# Tuning a nanobody against Simiduia AlkB

The target is the alkylated DNA repair dioxygenase AlkB from Simiduia: MNLKYCPEVIELVGGALGYKPDYLAPEAALRLFEHCRSFLDWEQSLVMVYGKAHPIPRLNAWYGDDNISYQYSGTRFLAHAWTPELKSLCLSLNVQLDANFNSVLANFYRSGSDAMGWHSDDEPELGSAPVIACVSVGCERVLRFRHKQRAAPSFGMPLESGSLLVMGAGLQSHWQHSLPRRATAGPRISLTFRQVFKSVDHIA

The starting binder is a nanobody (VHH): EVQLVESGGGVVQPGGSLRLSCVASRILDDIDVMAWYRQTPGNQRDWLATIDTFFMIFYADSVKGRFTVSRDNAKNTVYLQMNSLRPEDTALYYCRDAEGKYWGQGTLVTVSS

Computed backbone of the complex, before any changes:
């Protein structure tokens, strides 16, 4: 894990964050935003809340290496094949962070009304201590963090367009994050890079 | 797998310049990201820069502002222009397809004080 690429490192009770606000030049951030908005296969997934299906308050899209899959509400979803732009970004992050990312979850927050509730990226397919890189493009939004056992105060991080946030090993075990609604905000896309460990399907 | 040949190394004085070349065995457009590294004796290879086919060039902080990476797809070549060289830039320099596993022989740069 190489947080030294990030000029801002925040040590936490259980984990660390790295932040690089100028990861992408402004022109590159604009091109990446337009590429993602125009070309990704955005969908509004459903989640079950008290036995009823509700659309998530955002759009998402999955990209990754061949045969990367994810279980969601009992359904297996395969990642779409990489766009060249997303592949290049993934490979660059792997070099920069000495990481093995093989997938990206894109989230499109169309306005301040779109959000993401409190969660951790702790699915079994990610392993026991995942390292996660998030590239943000579009409108700045504040990502909130809270400790699962209240061992430290909650806080917020404004995620600027073109920025890189690295969530270090151990953070997902101890912290949750959310993207709360805002009264006014323009559109934002987050690109969350992760290593998904392949499971072996045993079908007789 | 793409094979890459590094060249252009040599001996320079501090403050001097060199341009390194990396010639690919296949059409460069088939390589999503090219990366430059360097290695001093007894140490792991250090990443220096990446360049892709679209819009992203990245530099390590140690070389940002002094080194410039570029591509010439017609010649299947990636360049590393190194300016304001310092003695600590003395190393064996490598280029690599970021997705590949191949390491060439490298090209030696010596900055003599």
């Amino acid at each position: 894990m190489n947080l030294k690429y990030c000029p801002e490192v925040i040590e936490l009770v259980g984990g660390a964050l790295g932040y690089k606000p100028d990861y992408l030049a402004p022109e590159a951030a604009l091109r990446l935003f337009e590429h993602c908005r125009s070309f990704l296969d955005w969908e509004q997934s459903l989640v079950m809340v008290y036995g009823k299906a509700h659309p998530i308050p955002r759009l998402n899209a999955w990209y990754g290496d061949d045969n990367i899959s994810y279980q969601y509400s009992g359904t297996r979803f395969l990642a779409h094949a990489w766009t060249p732009e997303l592949k290049s970004l993934c490979l660059s992050l792997n070099v920069q962070l000495d990481a093995n990312f093989n997938s990206v979850l894109a989230n499109f927050y169309r306005s301040g009304s779109d959000a993401m509730g409190w969660h951790s990226d702790d699915e079994p397919e990610l392993g026991s201590a995942p390292v996660i890189a998030c590239v943000s493009v579009g409108c700045e939004r504040v990502l909130r963090f809270r400790h699962k056992q209240r061992a430290a105060p909650s806080f917020g991080m404004p995620l600027e367009s073109g920025s890189l946030l690295v969530m270090g090993a151990g953070l997902q075990s101890h912290w949750q994050h959310s993207l709360p609604r805002r009264a006014t905000a323009g559109p934002r896309i987050s690109l969350t890079f992760r290593q998904v460990f392949k499971s072996v399907d045993h079908i007789a | 797998e793409v094979q890459l040949v590094e060249s252009g190394g040599g001996v320079v004085q501090p403050g001097g310049s060199l341009r390194l070349s990396c010639v690919a065995s296949r059409i460069l457009d088939d390589i999503d990201v090219m990366a430059w590294y360097r290695q001093t004796p007894g140490n792991q290879r250090d990443w220096l820069a990446t360049i892709d086919t679209f819009f992203m060039i990245f530099y390590a902080d140690s070389v940002k502002g002094r080194f410039t990476v570029s591509r010439d797809n017609a010649k299947n070549t990636v360049y590393l222009q190194m300016n304001s060289l310092r003695p600590e830039d003395t190393a064996l320099y490598y280029c690599r397809d970021a997705e590949g596993k191949y390491w060439g022989q490298g090209t030696l740069v010596t900055v003599s004080s």

The site centres on a helix of the target that presents Pro84, Glu85, Lys87, Ser88, Leu89, Leu91, Ser92, Val95 and Gln96. A second helix contributes Ala28, Arg31 and Leu32, a strand contributes Lys20, and loops supply Tyr5, Asp22, Tyr23 and Leu24. Numbering runs sequentially along each chain and follows no antibody scheme.

At the start, the nanobody meets the site with Val33 in CDR1, with Thr50, Asp52, Phe54 and Phe58 in CDR2, with Glu99 in CDR3, and with framework Trp47. All structures and binding effects here are predictions, not measurements, and may be mistaken. Each mutant is made from the best design so far, called the reference, and is compared with it.

## 1. What does D52N do in CDR2?

Binder Asp52 rests against target Ser88. Asparagine keeps nearly the same shape without the negative charge.

Result: The mutant scores below the reference, and Asp52 stays. Asn52 still touches Ser88, while binder Thr50 shifts from target Val95 to Ser92. The carboxylate may be the better partner for the serine hydroxyl, though the contacts do not establish this.

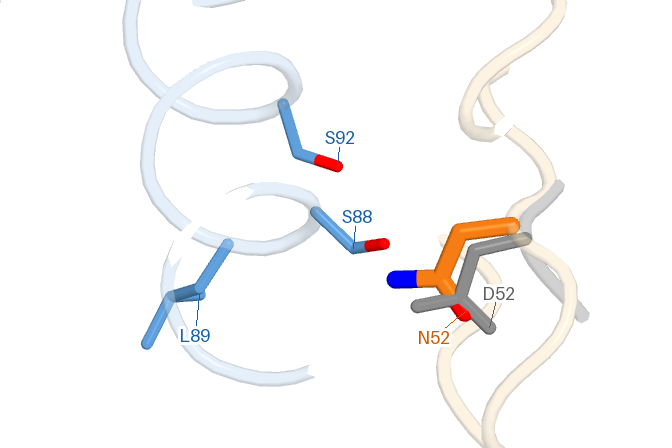
D52N beside target Ser88, Leu89 and Ser92, with the old side chain in gray, the new one in orange and the target's residues in blue. Dashes in these pictures mark polar contacts in a single prediction; the text follows the consensus of the predictions, so the two can differ.

## 2. How does the interface respond to M56F?

Met56, in the binder's CDR2, only grazes target Leu24. Phenylalanine replaces its flexible chain with a broad ring.

Result: Predicted affinity rises, and M56F joins the reference. Phe56 lies against target Leu24, Leu32 and Leu89. Binder Asp52 also gains a hydrogen bond to target Ser88, and binder Phe55 reaches target Leu32. The ring probably covers a leucine patch that methionine leaves mostly unused.

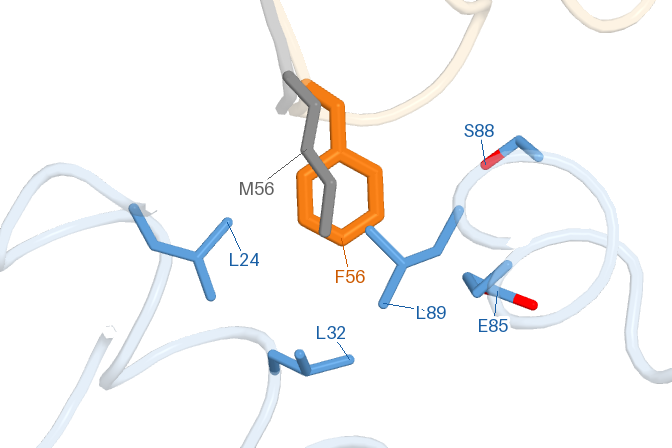
M56F with target Leu24, Leu32, Glu85, Ser88 and Leu89.

## 3. What does D52N do with Phe56 present?

Binder Asp52 now both touches target Ser88 and hydrogen bonds to it. The same amide substitution is made in this new setting.

Result: Predicted affinity falls sharply, so aspartate is retained. Asn52 keeps both interactions with Ser88, but binder Phe55 loses contact with target Leu32 and Glu85. A charged acceptor may make a stronger bond and hold the loop in place, so the mere presence of a hydrogen bond says little about its worth.

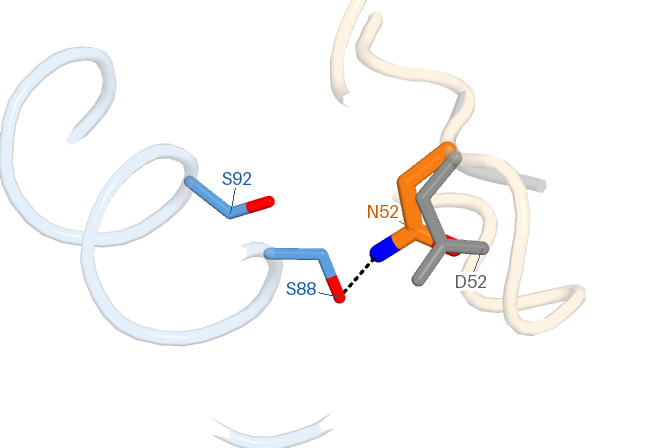
D52N near target Ser88 and Ser92.

## 4. What follows from D32L in CDR1?

Binder Asp32 makes only marginal contact with target Lys87 and Leu91. The mutation exchanges an acid near a lysine for a hydrophobic side chain.

Result: The mutant scores far above the reference and takes its place. Binder Leu32 settles against both Lys87 and Leu91. Lysine has a long hydrocarbon stem beneath its charge, and together with Leu91 that stem likely offers a surface better suited to leucine than to aspartate.

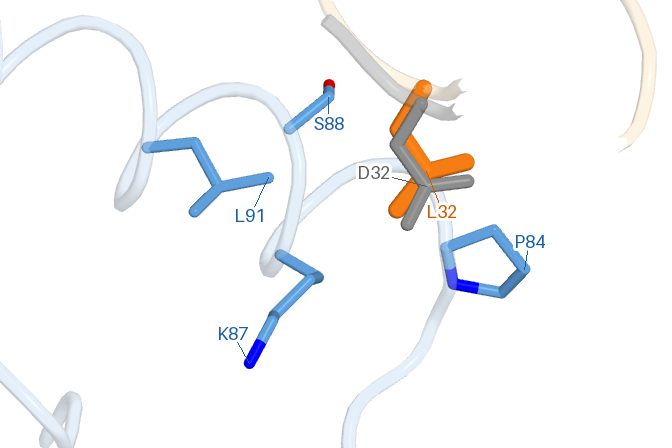
D32L with target Pro84, Lys87, Ser88 and Leu91.

## 5. How does F54N compare?

Phe54 of CDR2 covers target Pro84, Glu85 and Ser88, at one end of the main helix. Asparagine is smaller and polar.

Result: Predicted affinity is about unchanged, and the reference keeps Phe54. Asn54 merely brushes target Arg31 and Glu85. Since losing the ring's packing costs so little, those contacts seem to contribute little overall.

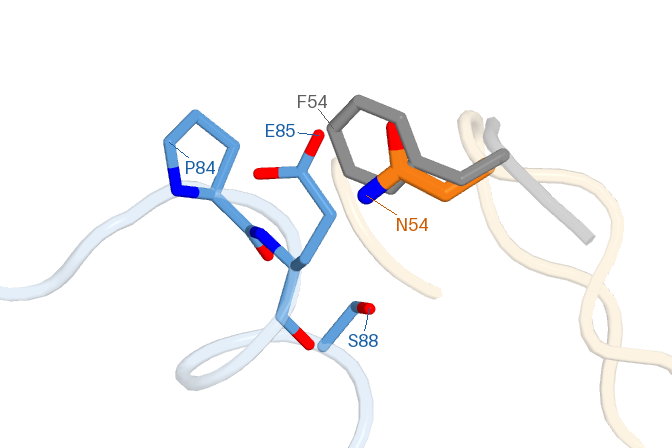
F54N beside target Pro84, Glu85 and Ser88.

## 6. What difference does the hydroxyl of F58Y make?

Phe58 of CDR2 sits among target Tyr23, Leu24, Ser92 and Gln96, spanning a loop and the main helix. Tyrosine adds a hydroxyl to the tip of the ring.

Result: Predicted affinity decreases, and Phe58 remains. Tyr58 touches the same four residues. Elsewhere, binder Leu32 gains target Ser88 and binder Phe55 loses target Arg31. The hydroxyl gains no hydrogen bond to the target, so it may be shielded from water without compensation.

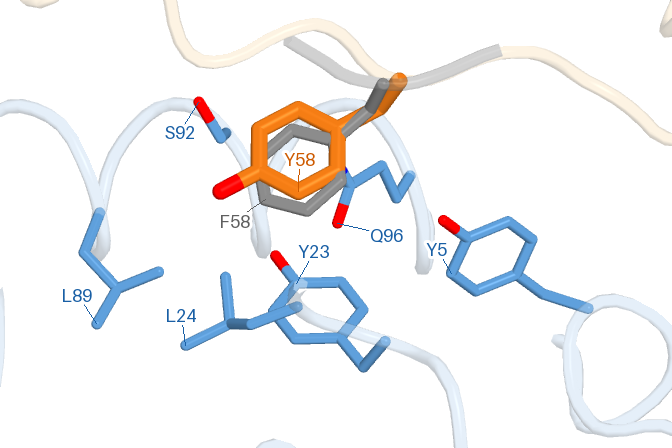
F58Y among target Tyr5, Tyr23, Leu24, Leu89, Ser92 and Gln96.

## 7. Where does L32K land?

Binder Leu32 leans on target Lys87 and Leu91. Lysine also has a hydrocarbon chain, but ends in a positive charge.

Result: This mutant scores below the reference and is set aside. Lys32 still contacts both residues. Its stem can apparently do some of leucine's work, but placing its charge near target Lys87 is probably unfavorable.

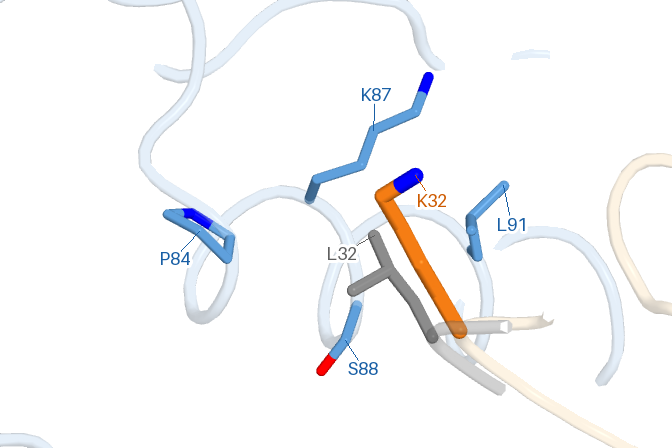
L32K with target Pro84, Lys87, Ser88 and Leu91.

## 8. What happens with T50Y?

Thr50 of CDR2 touches target Val95. Tyrosine puts a much larger, aromatic side chain in its place.

Result: There is a large fall in predicted affinity, and Thr50 stays. Tyr50 contacts target Ser92 as well as Val95, but the salt bridge between binder Glu99 and target Lys87 disappears. The ring may be too bulky here, altering how the nanobody sits on the helix.

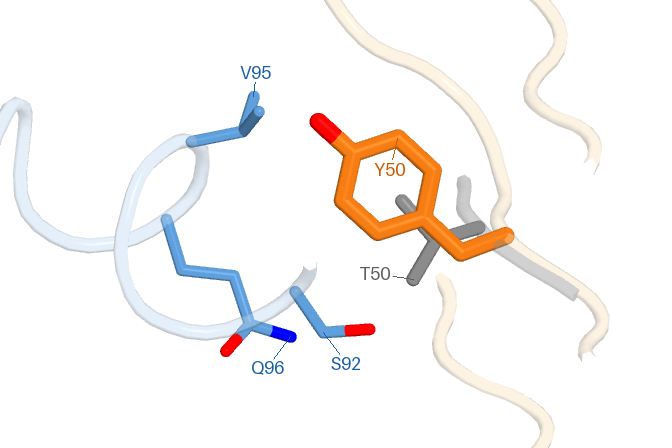
T50Y beside target Ser92, Val95 and Gln96.

## 9. What does E99Y do in CDR3?

Binder Glu99 forms that salt bridge with target Lys87 and also lies against Leu91. Tyrosine offers more nonpolar surface and no charge.

Result: The mutant scores far below the reference, which keeps Glu99. Tyr99 retains the Leu91 contact but cannot form the salt bridge. Losing the negative charge near Lys87 is a likely cause, and the ring's bulk may add to the cost.

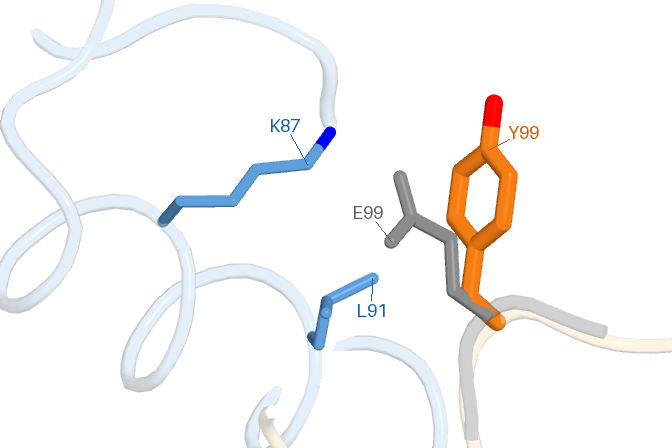
E99Y with target Lys87 and Leu91.

## 10. How does A98V fare next door?

Ala98 of CDR3 scarcely reaches target Leu91 and Val95. Valine extends it by two methyl groups.

Result: Predicted affinity increases, and A98V is carried forward alongside M56F and D32L. Val98 fits against Leu91 and Val95, and binder Tyr59 gains a backbone hydrogen bond to target Tyr5. The salt bridge from binder Glu99 to target Lys87 is lost, yet the gains seem to outweigh it. That loss alone is therefore unlikely to explain the previous two results.

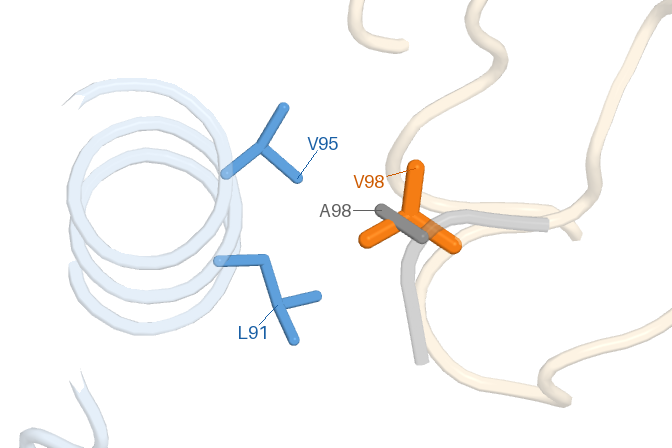
A98V beside target Leu91 and Val95.

## 11. What is the effect of L32E?

Binder Leu32 still rests on target Lys87 and Leu91. Glutamate carries a charge opposite to the lysine's and reaches farther than the original aspartate.

Result: Predicted affinity falls steeply, and leucine is kept. Glu32 only skims target Pro84, Lys87, Ser88 and Leu91, forming no salt bridge. As with aspartate, an acid seems poorly suited to a spot that rewards nonpolar packing.

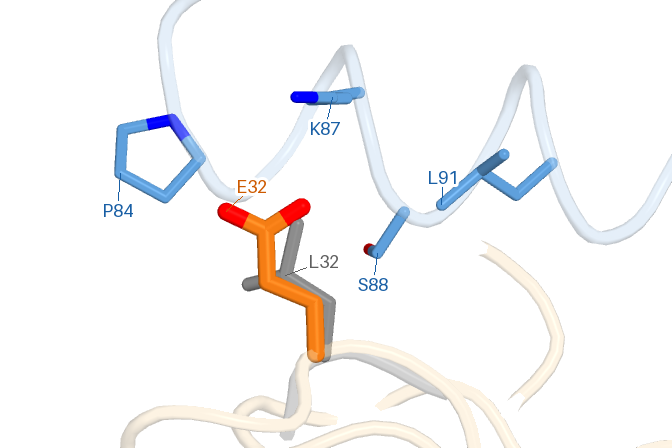
L32E near target Pro84, Lys87, Ser88 and Leu91.

## 12. How does the site take F58M?

Binder Phe58 now contacts target Tyr23, Leu24, Leu89, Ser92 and Gln96. Methionine is also hydrophobic, but slimmer and more flexible.

Result: The mutant scores below the reference and is not kept. Met58 touches target Tyr5 and Tyr23 and leaves the main helix. Its neighbours rearrange: among other changes, binder Asp52 gains a hydrogen bond to target Ser92, while binder Phe56 loses target Leu32 and binder Tyr59 loses its bond to Tyr5. The ring's shape probably matters for bridging loop and helix.

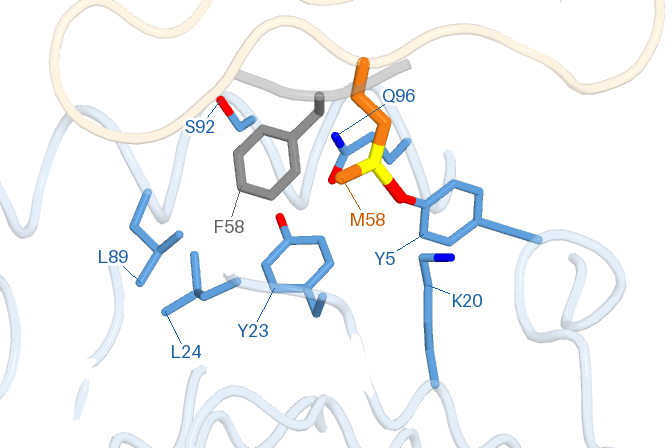
F58M with target residues including Tyr5, Tyr23, Leu24, Leu89, Ser92 and Gln96.

## 13. What comes of Y59P?

Tyr59 of CDR2 engages target Tyr5 through a backbone hydrogen bond. Proline removes the aromatic side chain and restricts the backbone.

Result: Predicted affinity decreases, so Tyr59 remains. Pro59 keeps the hydrogen bond, and the contacts do not explain the decline. Proline may strain the local backbone, or the tyrosine may support the nanobody's own fold.

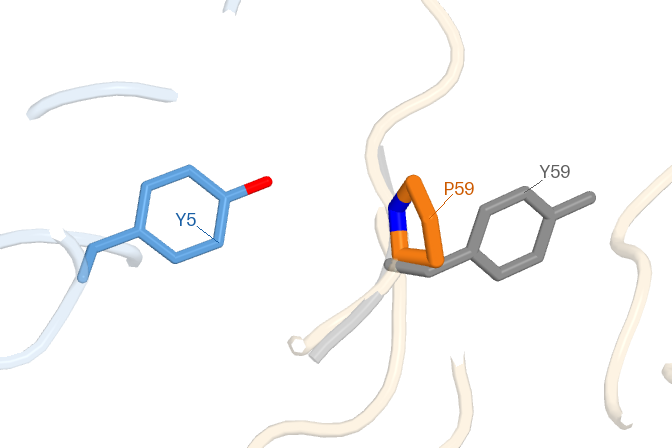
Y59P beside target Tyr5.

## 14. What does V33T change?

Val33 of CDR1 touches target Ser88 and Leu91. Threonine has almost the same shape, with a hydroxyl in place of one methyl group.

Result: The mutant scores below the reference, and valine stays. Thr33 keeps Leu91 but loses Ser88, and binder Phe54 loses its contact with that serine too. A fully nonpolar side chain appears to fit this part of the helix better.

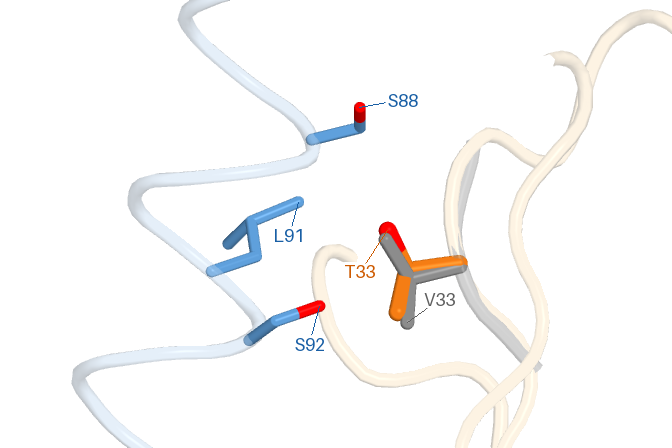
V33T with target Ser88, Leu91 and Ser92.

## 15. How does a positive charge behave in F54K?

Binder Phe54 lies over target Pro84, Glu85 and Ser88. Lysine introduces a charge opposite to that of Glu85.

Result: The mutant scores about level with the reference, which is left as it is. Lys54 touches Glu85 without forming a salt bridge, and binder Leu32 trades target Leu91 for Pro84 and Ser88. Together with F54N, this suggests that position 54 tolerates quite different chemistry.

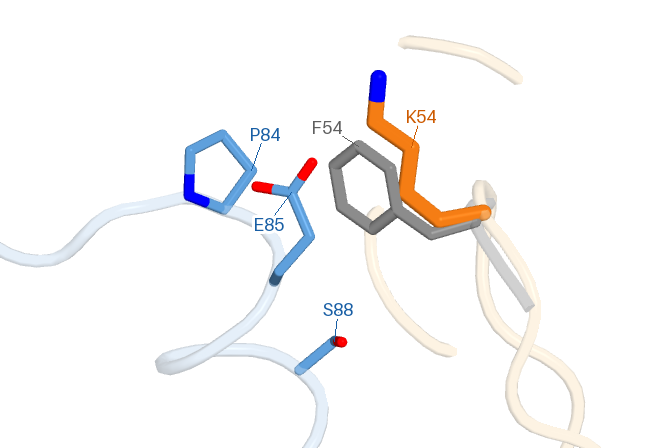
F54K beside target Pro84, Glu85 and Ser88.

## 16. What about the neutral amide of L32N?

Binder Leu32 contacts target Lys87 and Leu91. Asparagine is of similar size and uncharged, but polar.

Result: Predicted affinity falls, and Leu32 is retained. Asn32 hydrogen bonds to the backbone of target Pro84 and touches Ser88, giving up Lys87 and Leu91. The new bond apparently does not repay the lost hydrophobic packing.

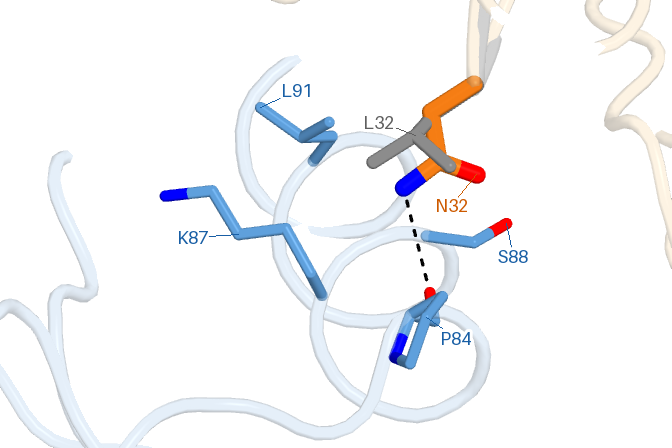
L32N with target Pro84, Lys87, Ser88 and Leu91.

## The resulting design and what the target favors

The best design is D32L/M56F/A98V, which scores far above the starting nanobody and has a confidently predicted interface: EVQLVESGGGVVQPGGSLRLSCVASRILDDILVMAWYRQTPGNQRDWLATIDTFFFIFYADSVKGRFTVSRDNAKNTVYLQMNSLRPEDTALYYCRDVEGKYWGQGTLVTVSS

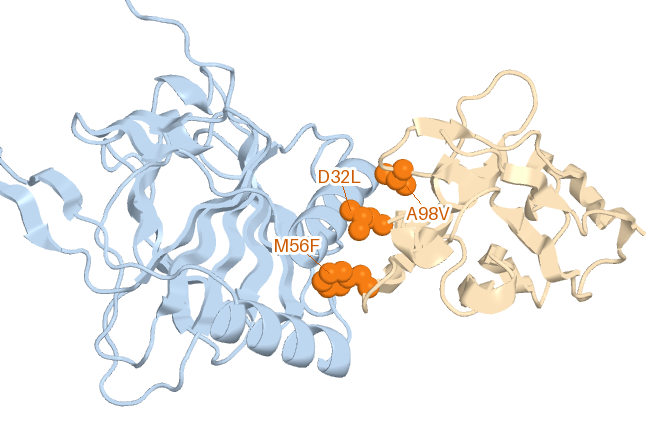
The whole final complex, with the target in pale blue, the binder in pale orange and the side chains of D32L/M56F/A98V as orange spheres.

The predictions favor a binder that covers two nonpolar areas. One lies along the main helix, where target Leu91, Val95 and the stem of Lys87 suit modest aliphatic side chains: leucine at binder position 32 and valine at 33 and 98. The other, around target Tyr23, Leu24, Leu32 and Leu89, suits phenylalanine at binder positions 56 and 58. Each retained mutation turns a marginal contact with one of these areas into closer packing.

Among the polar positions, the predictions prefer binder Asp52 to asparagine opposite target Ser88, and binder Glu99 to tyrosine, although the final model lacks the Glu99 salt bridge. Binder Trp47 and Phe55 also line the interface, and binder Lys64 pairs with target Asp22 while sitting near the like charge of Lys20, but no mutant tests these three. Position 54 accepts phenylalanine, asparagine or lysine about equally.

On the binder, the predictions argue against charged or polar residues at 32, an added hydroxyl at 33 or 58, methionine at 58, a bulky ring at 50 and proline at 59.